# A nanobody against a sigma-70 domain from Tuwongella immobilis

A methionine on one of the target's helices sat at the centre of the site, within reach of all three CDR loops of the starting nanobody. The target was the RNA polymerase Sigma70_r4_2 sequence from Tuwongella immobilis. Structures and effects on binding were all computed, so they are plausible estimates rather than measurements.

Target sequence: MEESEWARLLKPLTPHQRKILSLRYRIGLSEKEVAIMLGLSESTIGTTCAHCIRELRSLFSHTNTRLAAAS

Starting nanobody: QVQLVESGGGLVRTGGSLRLSCAASGSISGSILTKWYRQAPGLQREWIATIYPDGSTDYASSVEGRFTGSRENEETVYLYLNNLEPEDTAVYYCEVISLEEVKRYWGQGTQVTVSS

Residues were numbered sequentially along each chain, without an antibody scheme. Each step was built on and compared with the best design so far, called the reference. All edits were to the binder.

## The polar contacts at the rim

Step 1, Asp58Arg in CDR2, was predicted to diminish binding. Aspartate had formed a salt bridge with target Lys32, whereas arginine put a positive charge beside that lysine. Attraction had presumably become repulsion, and the edit was dropped.

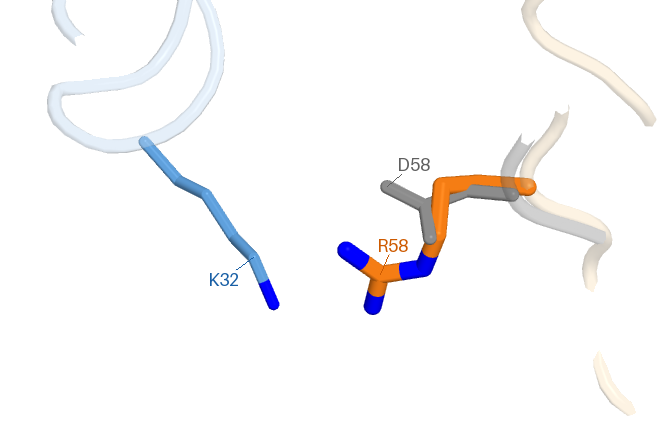
Asp58Arg beside target Lys32, with the old side chain in gray, the new one in orange and target residues in blue. Each close-up shows one of several predicted models, with close polar atoms joined by dashes; the description keeps to bonds found in a majority of the models.

With Arg104Trp in CDR3, step 2 was predicted to bind more weakly. Arginine had rested against target Ile27 and hydrogen-bonded to its backbone. Tryptophan kept only the packing, although binder Leu99 gained contact with target Leu23. The bulky ring may have suited this edge poorly, and arginine stayed.

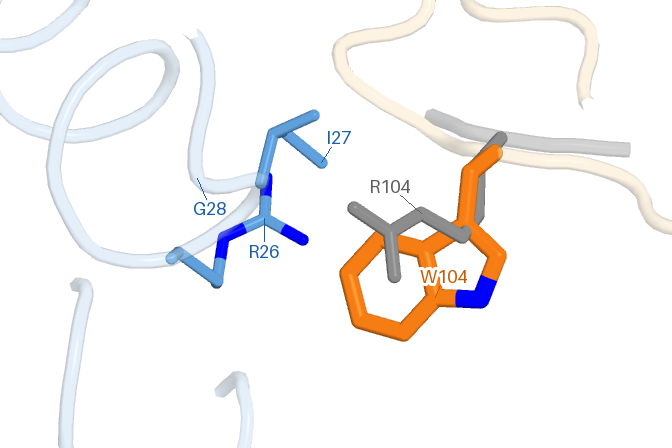
Arg104Trp near target Arg26, Ile27 and Gly28.

## Met37 and the neighbouring hydrophobic patch

Pro53Asn in CDR2, step 3, was predicted to boost binding. Both side chains lay against target Met37, but binder Tyr52 now reached Met37 too, and binder Leu99 reached target Leu23. Removing proline's backbone constraint may have let the binder settle closer. This design became the reference.

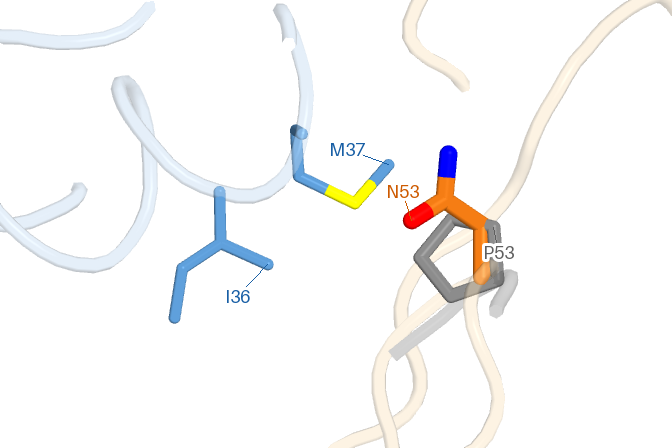
Pro53Asn beside target Ile36 and Met37.

Step 4 combined Leu33Ile, Asn53Pro and Val102Ala and was predicted to bind far more weakly. Binder Leu33 and Asn53 had touched target Met37, while Val102 had lain against target Ser22 and Leu23, its backbone hydrogen-bonded to Arg26. The variant could not be placed reliably and was discarded. Restoring proline undid the earlier gain's edit and alanine offered less packing surface, but their effects could not be separated.

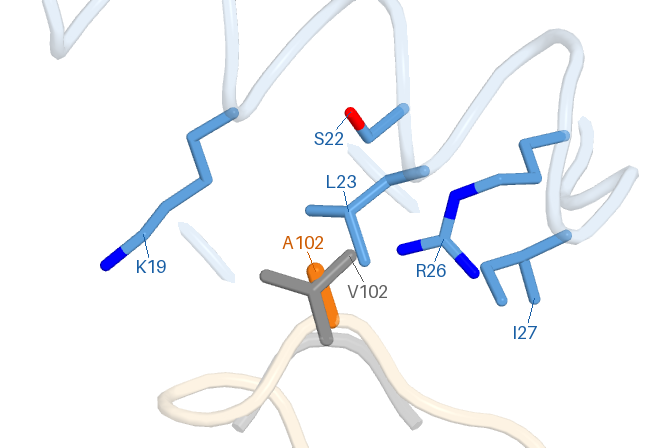
Val102Ala near target Lys19, Ser22, Leu23, Arg26 and Ile27.

Leu33Ser, Ser56Thr and Arg104Lys, in step 5, were predicted to diminish binding sharply. Serine removed the hydrophobic side chain that had met target Met37, and lysine shortened the one that had reached the backbone of target Ile27. Binder Ser56 had only grazed target Ile36. No dependable binding mode emerged, and the reference stood.

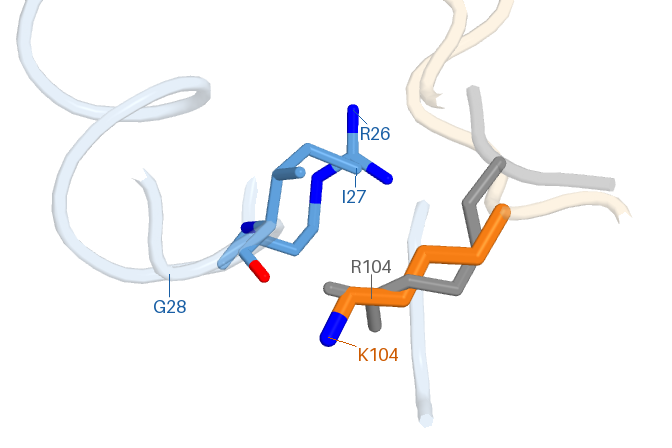
Arg104Lys, laid onto the earlier design's pose, near target Arg26, Ile27 and Gly28.

Step 6 introduced Tyr52Trp, Leu99Trp and Arg104Lys, and predicted binding fell steeply. Binder Tyr52 had covered target Glu33, Ile36 and Met37, Leu99 had nestled among Leu23, Met37 and Leu38, and Arg104 had held Ile27. The tryptophans may have crowded surfaces that were already filled, though the complex was too uncertain to show this. None of the edits was kept.

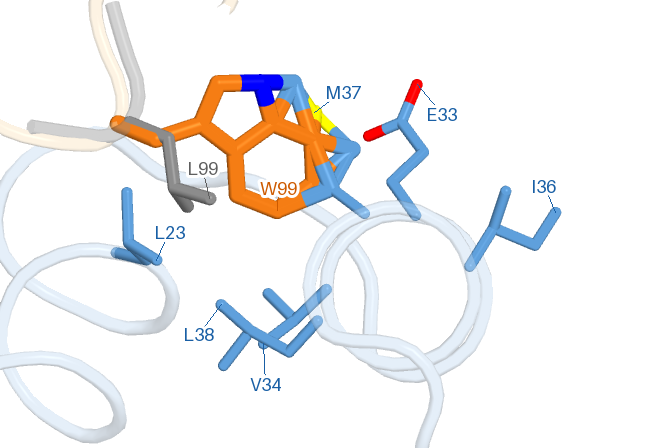
Leu99Trp among target Leu23, Glu33, Val34, Ile36, Met37 and Leu38.

The design from step 7, with Ile32Leu, Tyr52Phe and Ile97Pro, was predicted to bind much more weakly. Binder Ile32 had only brushed target Met37, and phenylalanine retained the ring of Tyr52. Ile97 had leaned on target Ile27 and Leu29, so proline there could have cost packing and distorted the base of CDR3. Without a trustworthy pose this remained conjecture, and the set was rejected.

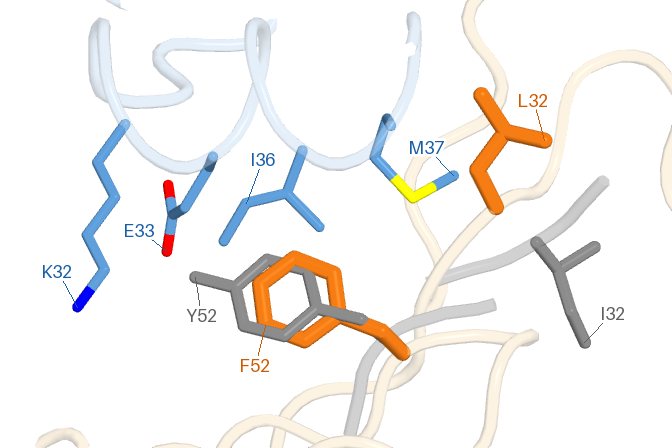
Tyr52Phe and Ile32Leu, laid onto the earlier design's pose, near target Lys32, Glu33, Ile36 and Met37.

In step 8, Leu33Phe, Asn53Thr and Leu99Met were predicted to diminish binding. Phenylalanine extended its packing from target Met37 to Leu29 and Glu33, and methionine kept the partners of Leu99, but threonine nearly lost touch with Met37. Broader contact at one position did not make a better interface overall, and the reference was retained.

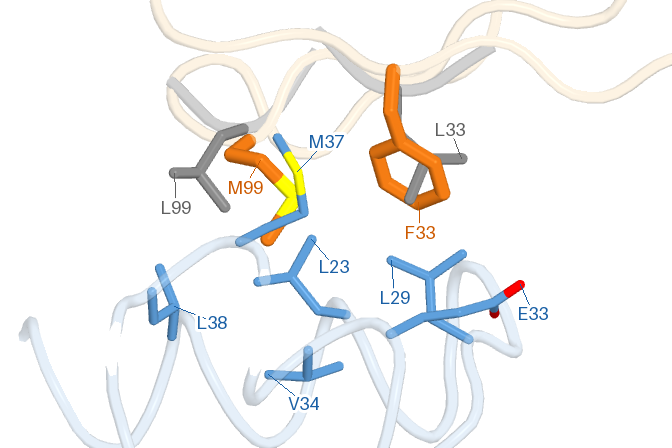
Leu99Met and Leu33Phe near target Leu23, Leu29, Glu33, Val34, Met37 and Leu38.

## Glu33 and the surrounding surface

Step 9 brought Ile32Val, Lys35Tyr and Arg104Ser, with much weaker binding predicted. The binder adopted a different pose. Lys35 had formed a salt bridge with target Glu33, whereas tyrosine lay against target Lys19. Ser104 skimmed target Met37 instead of holding Ile27, and Val32 had no lasting partner. Losing the charge pair may have helped unseat the binder, and the variant was set aside.

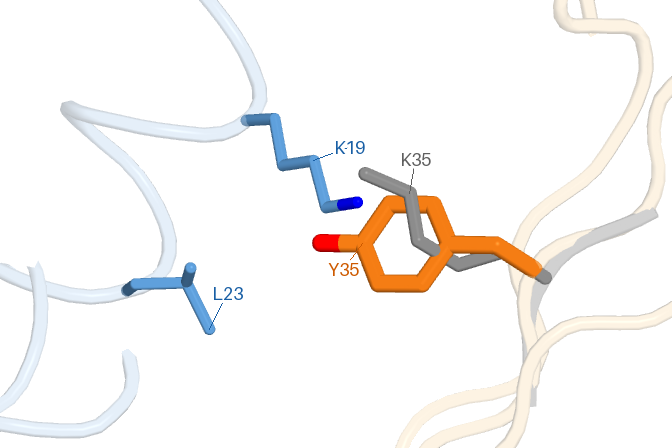
Lys35Tyr near target Lys19 and Leu23, with the old binder laid onto the new pose.

Ser31Tyr, Leu33Arg and Lys35Arg, tried in step 10, were predicted to diminish binding severely, and no reliable complex was obtained. Binder Ser31 had made only glancing contact with target Met37. Arginine at 35 preserved the charge that had paired with target Glu33, but arginine at 33 put a charge where leucine had met Met37, a plausible mismatch. The reference did not change.

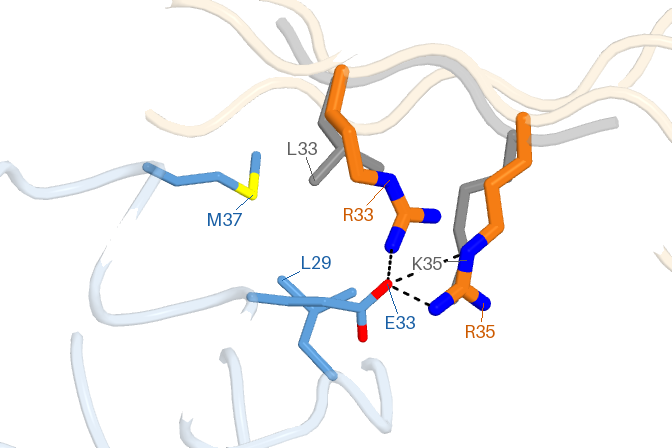
Leu33Arg and Lys35Arg near target Leu29, Glu33 and Met37.

Step 11 joined Ile32Leu, Leu99Val and Glu101Arg and was predicted to bind more tightly. Position 32 still only brushed target Met37, and position 101 had no steady partner before or after. The smaller Val99 kept Met37 but gave up target Leu23 and Leu38. Meanwhile binder Leu33 gained target Leu29, and Val102 gained Ile27. The loops may have seated better, though no single edit could be credited. All three were carried forward.

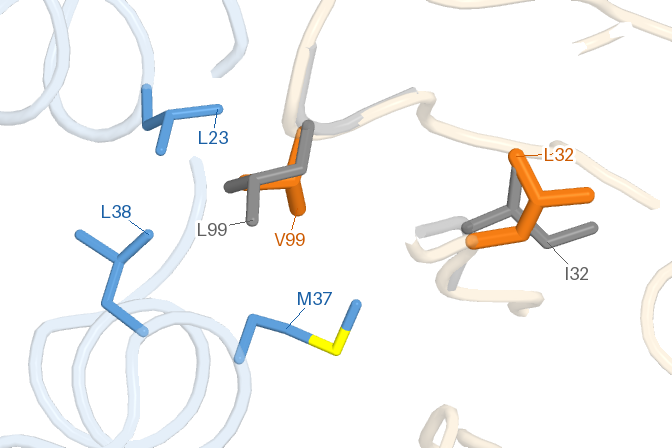
Leu99Val and Ile32Leu near target Leu23, Met37 and Leu38.

For Tyr52Glu, Glu100Gln and Arg104Leu, step 12, a large loss of binding was predicted. Glutamate replaced the ring over target Glu33, Ile36 and Met37, risking repulsion from Glu33. Glutamine removed the charge behind a salt bridge from binder Glu100 to target Lys19, and leucine could not supply the arginine's hydrogen bond to target Ile27. The pose was unresolved and the edits were abandoned.

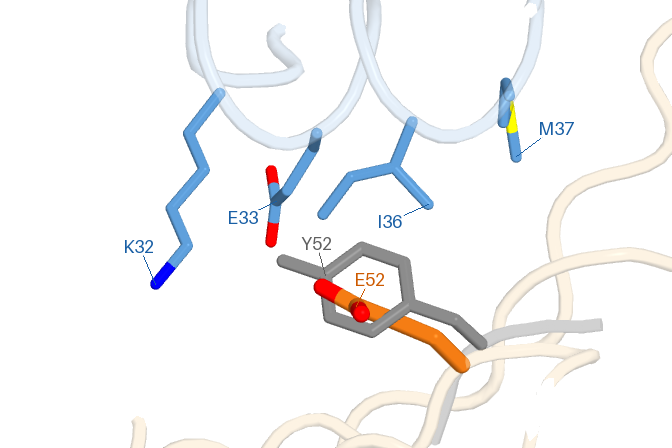
Tyr52Glu near target Lys32, Glu33, Ile36 and Met37.

Step 13, with Leu33Trp, Thr50Ser and Arg104His, was predicted to bind far more weakly. Binder Leu33 had fitted against target Leu29 and Met37, where tryptophan may have been too large. Thr50 had hydrogen-bonded to target Glu33, and Arg104 to the Ile27 backbone. No credible placement showed what became of these contacts, so the cause stayed open and the reference remained.

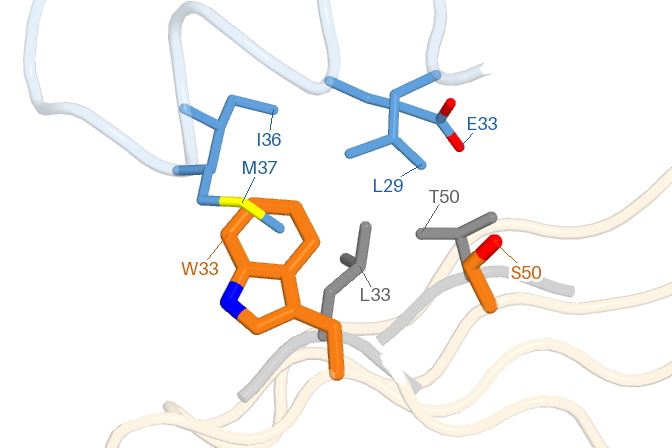
Leu33Trp and Thr50Ser near target Leu29, Glu33, Ile36 and Met37.

## The loop edges and the target backbone

Ser31Asn, Ser98Asp and Lys103Glu, in step 14, were predicted to boost binding. Where Ser31 had merely grazed target Met37, asparagine hydrogen-bonded to its backbone. Binder Asn53 now did likewise, and Val99 reached target Leu23. Position 98 still lacked a steady partner, and position 103 still only skimmed target Ile27. The new hydrogen bonds were a plausible source of the gain, although the charge changes could have contributed. This became the reference.

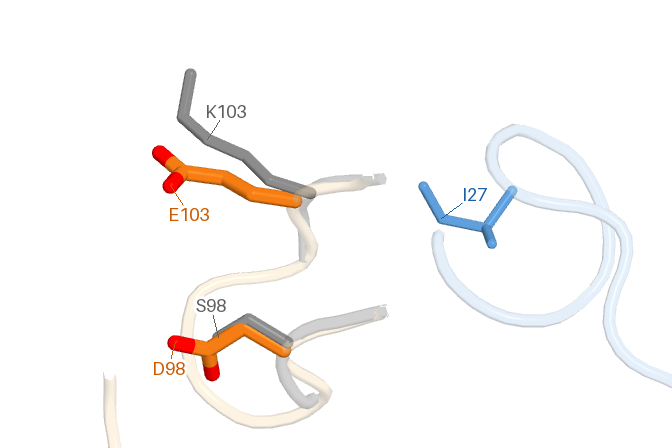
Lys103Glu and Ser98Asp, with target Ile27.

Step 15, Thr57Val in CDR2, left predicted binding about the same. Neither side chain made steady contact with the target, which probably explained the indifference. Threonine was retained.

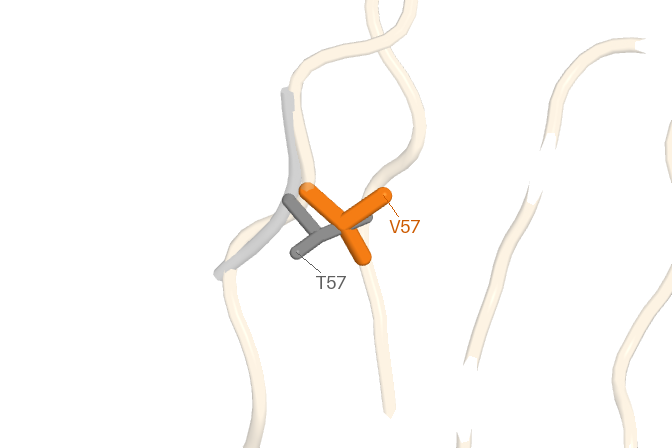
Thr57Val, with no target residue close enough to be drawn.

Arg104Ala, step 16, also made little difference to predicted binding. Alanine lost the hydrogen bond to the backbone of target Ile27 and most of the packing against it. Those contacts therefore seemed dispensable in this reference. The cost of tryptophan in step 2 may have reflected its bulk, or the earlier design's different loops. Arginine stayed.

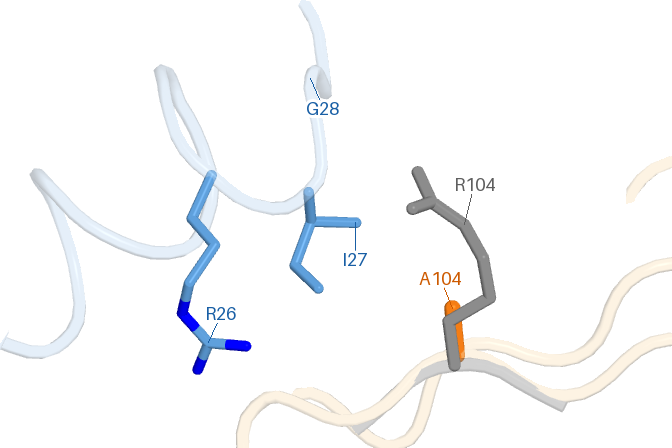
Arg104Ala near target Arg26, Ile27 and Gly28.

Step 17 combined Asn53Pro, Val99Thr and Val102Lys and was predicted to diminish binding greatly. Proline could not donate the hydrogen bond to target Met37, and threonine added polarity against Leu23 and Met37. Lysine replaced a valine lying on target Ser22, Leu23 and Ile27, near the positive Lys19 and Arg26. Any of these could have hurt. The pose was uncertain and the variant was dropped.

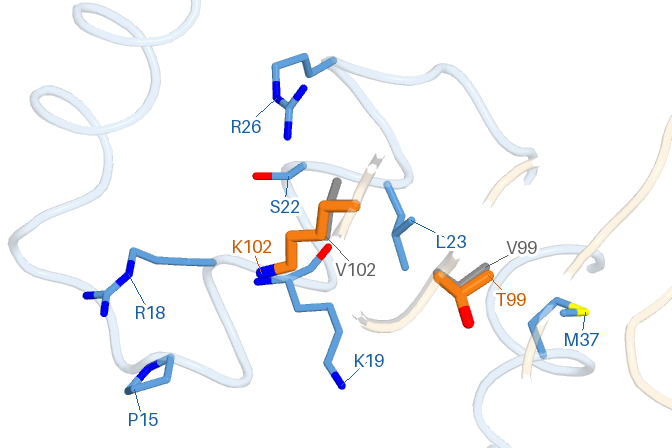
Val102Lys and Val99Thr, laid onto the earlier design's pose, near target Lys19, Ser22, Leu23, Arg26 and Met37.

## The whole interface

The best design came from step 14 and carried Ser31Asn, Ile32Leu, Pro53Asn, Ser98Asp, Leu99Val, Glu101Arg and Lys103Glu. It was predicted to bind far more tightly than the start, with a confidently modelled interface.

Final nanobody: QVQLVESGGGLVRTGGSLRLSCAASGSISGNLLTKWYRQAPGLQREWIATIYNDGSTDYASSVEGRFTGSRENEETVYLYLNNLEPEDTAVYYCEVIDVERVERYWGQGTQVTVSS

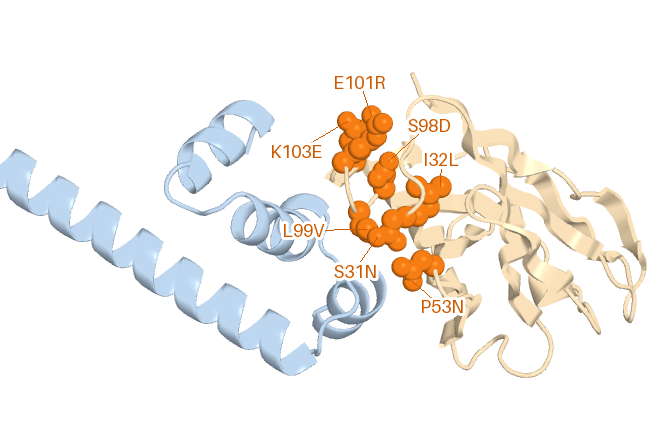
The final complex, with the target in pale blue, the binder in pale orange and side chains that differ from the start as orange spheres.

The predictions favored moderately sized hydrophobic side chains over target Leu23, Ile27, Leu29 and Met37, supplied by binder Leu33, Ile97, Val99 and Val102, with the ring of Tyr52 across target Glu33, Ile36 and Met37. Around this core, binder Asn31 and Asn53 hydrogen-bonded to the Met37 backbone, and the Val102 backbone bonded to target Arg26. Complementary charges lined the rim: binder Lys35 with target Glu33, Asp58 with Lys32, and Glu100 with Lys19. Positions 57 and 104 tolerated valine and alanine, respectively.

The single edits argued against a positive charge at binder position 58, proline at 53 and tryptophan at 104. The predictions also disfavored tryptophan or charged side chains in the hydrophobic core, though that evidence came only from combined edits and was less certain.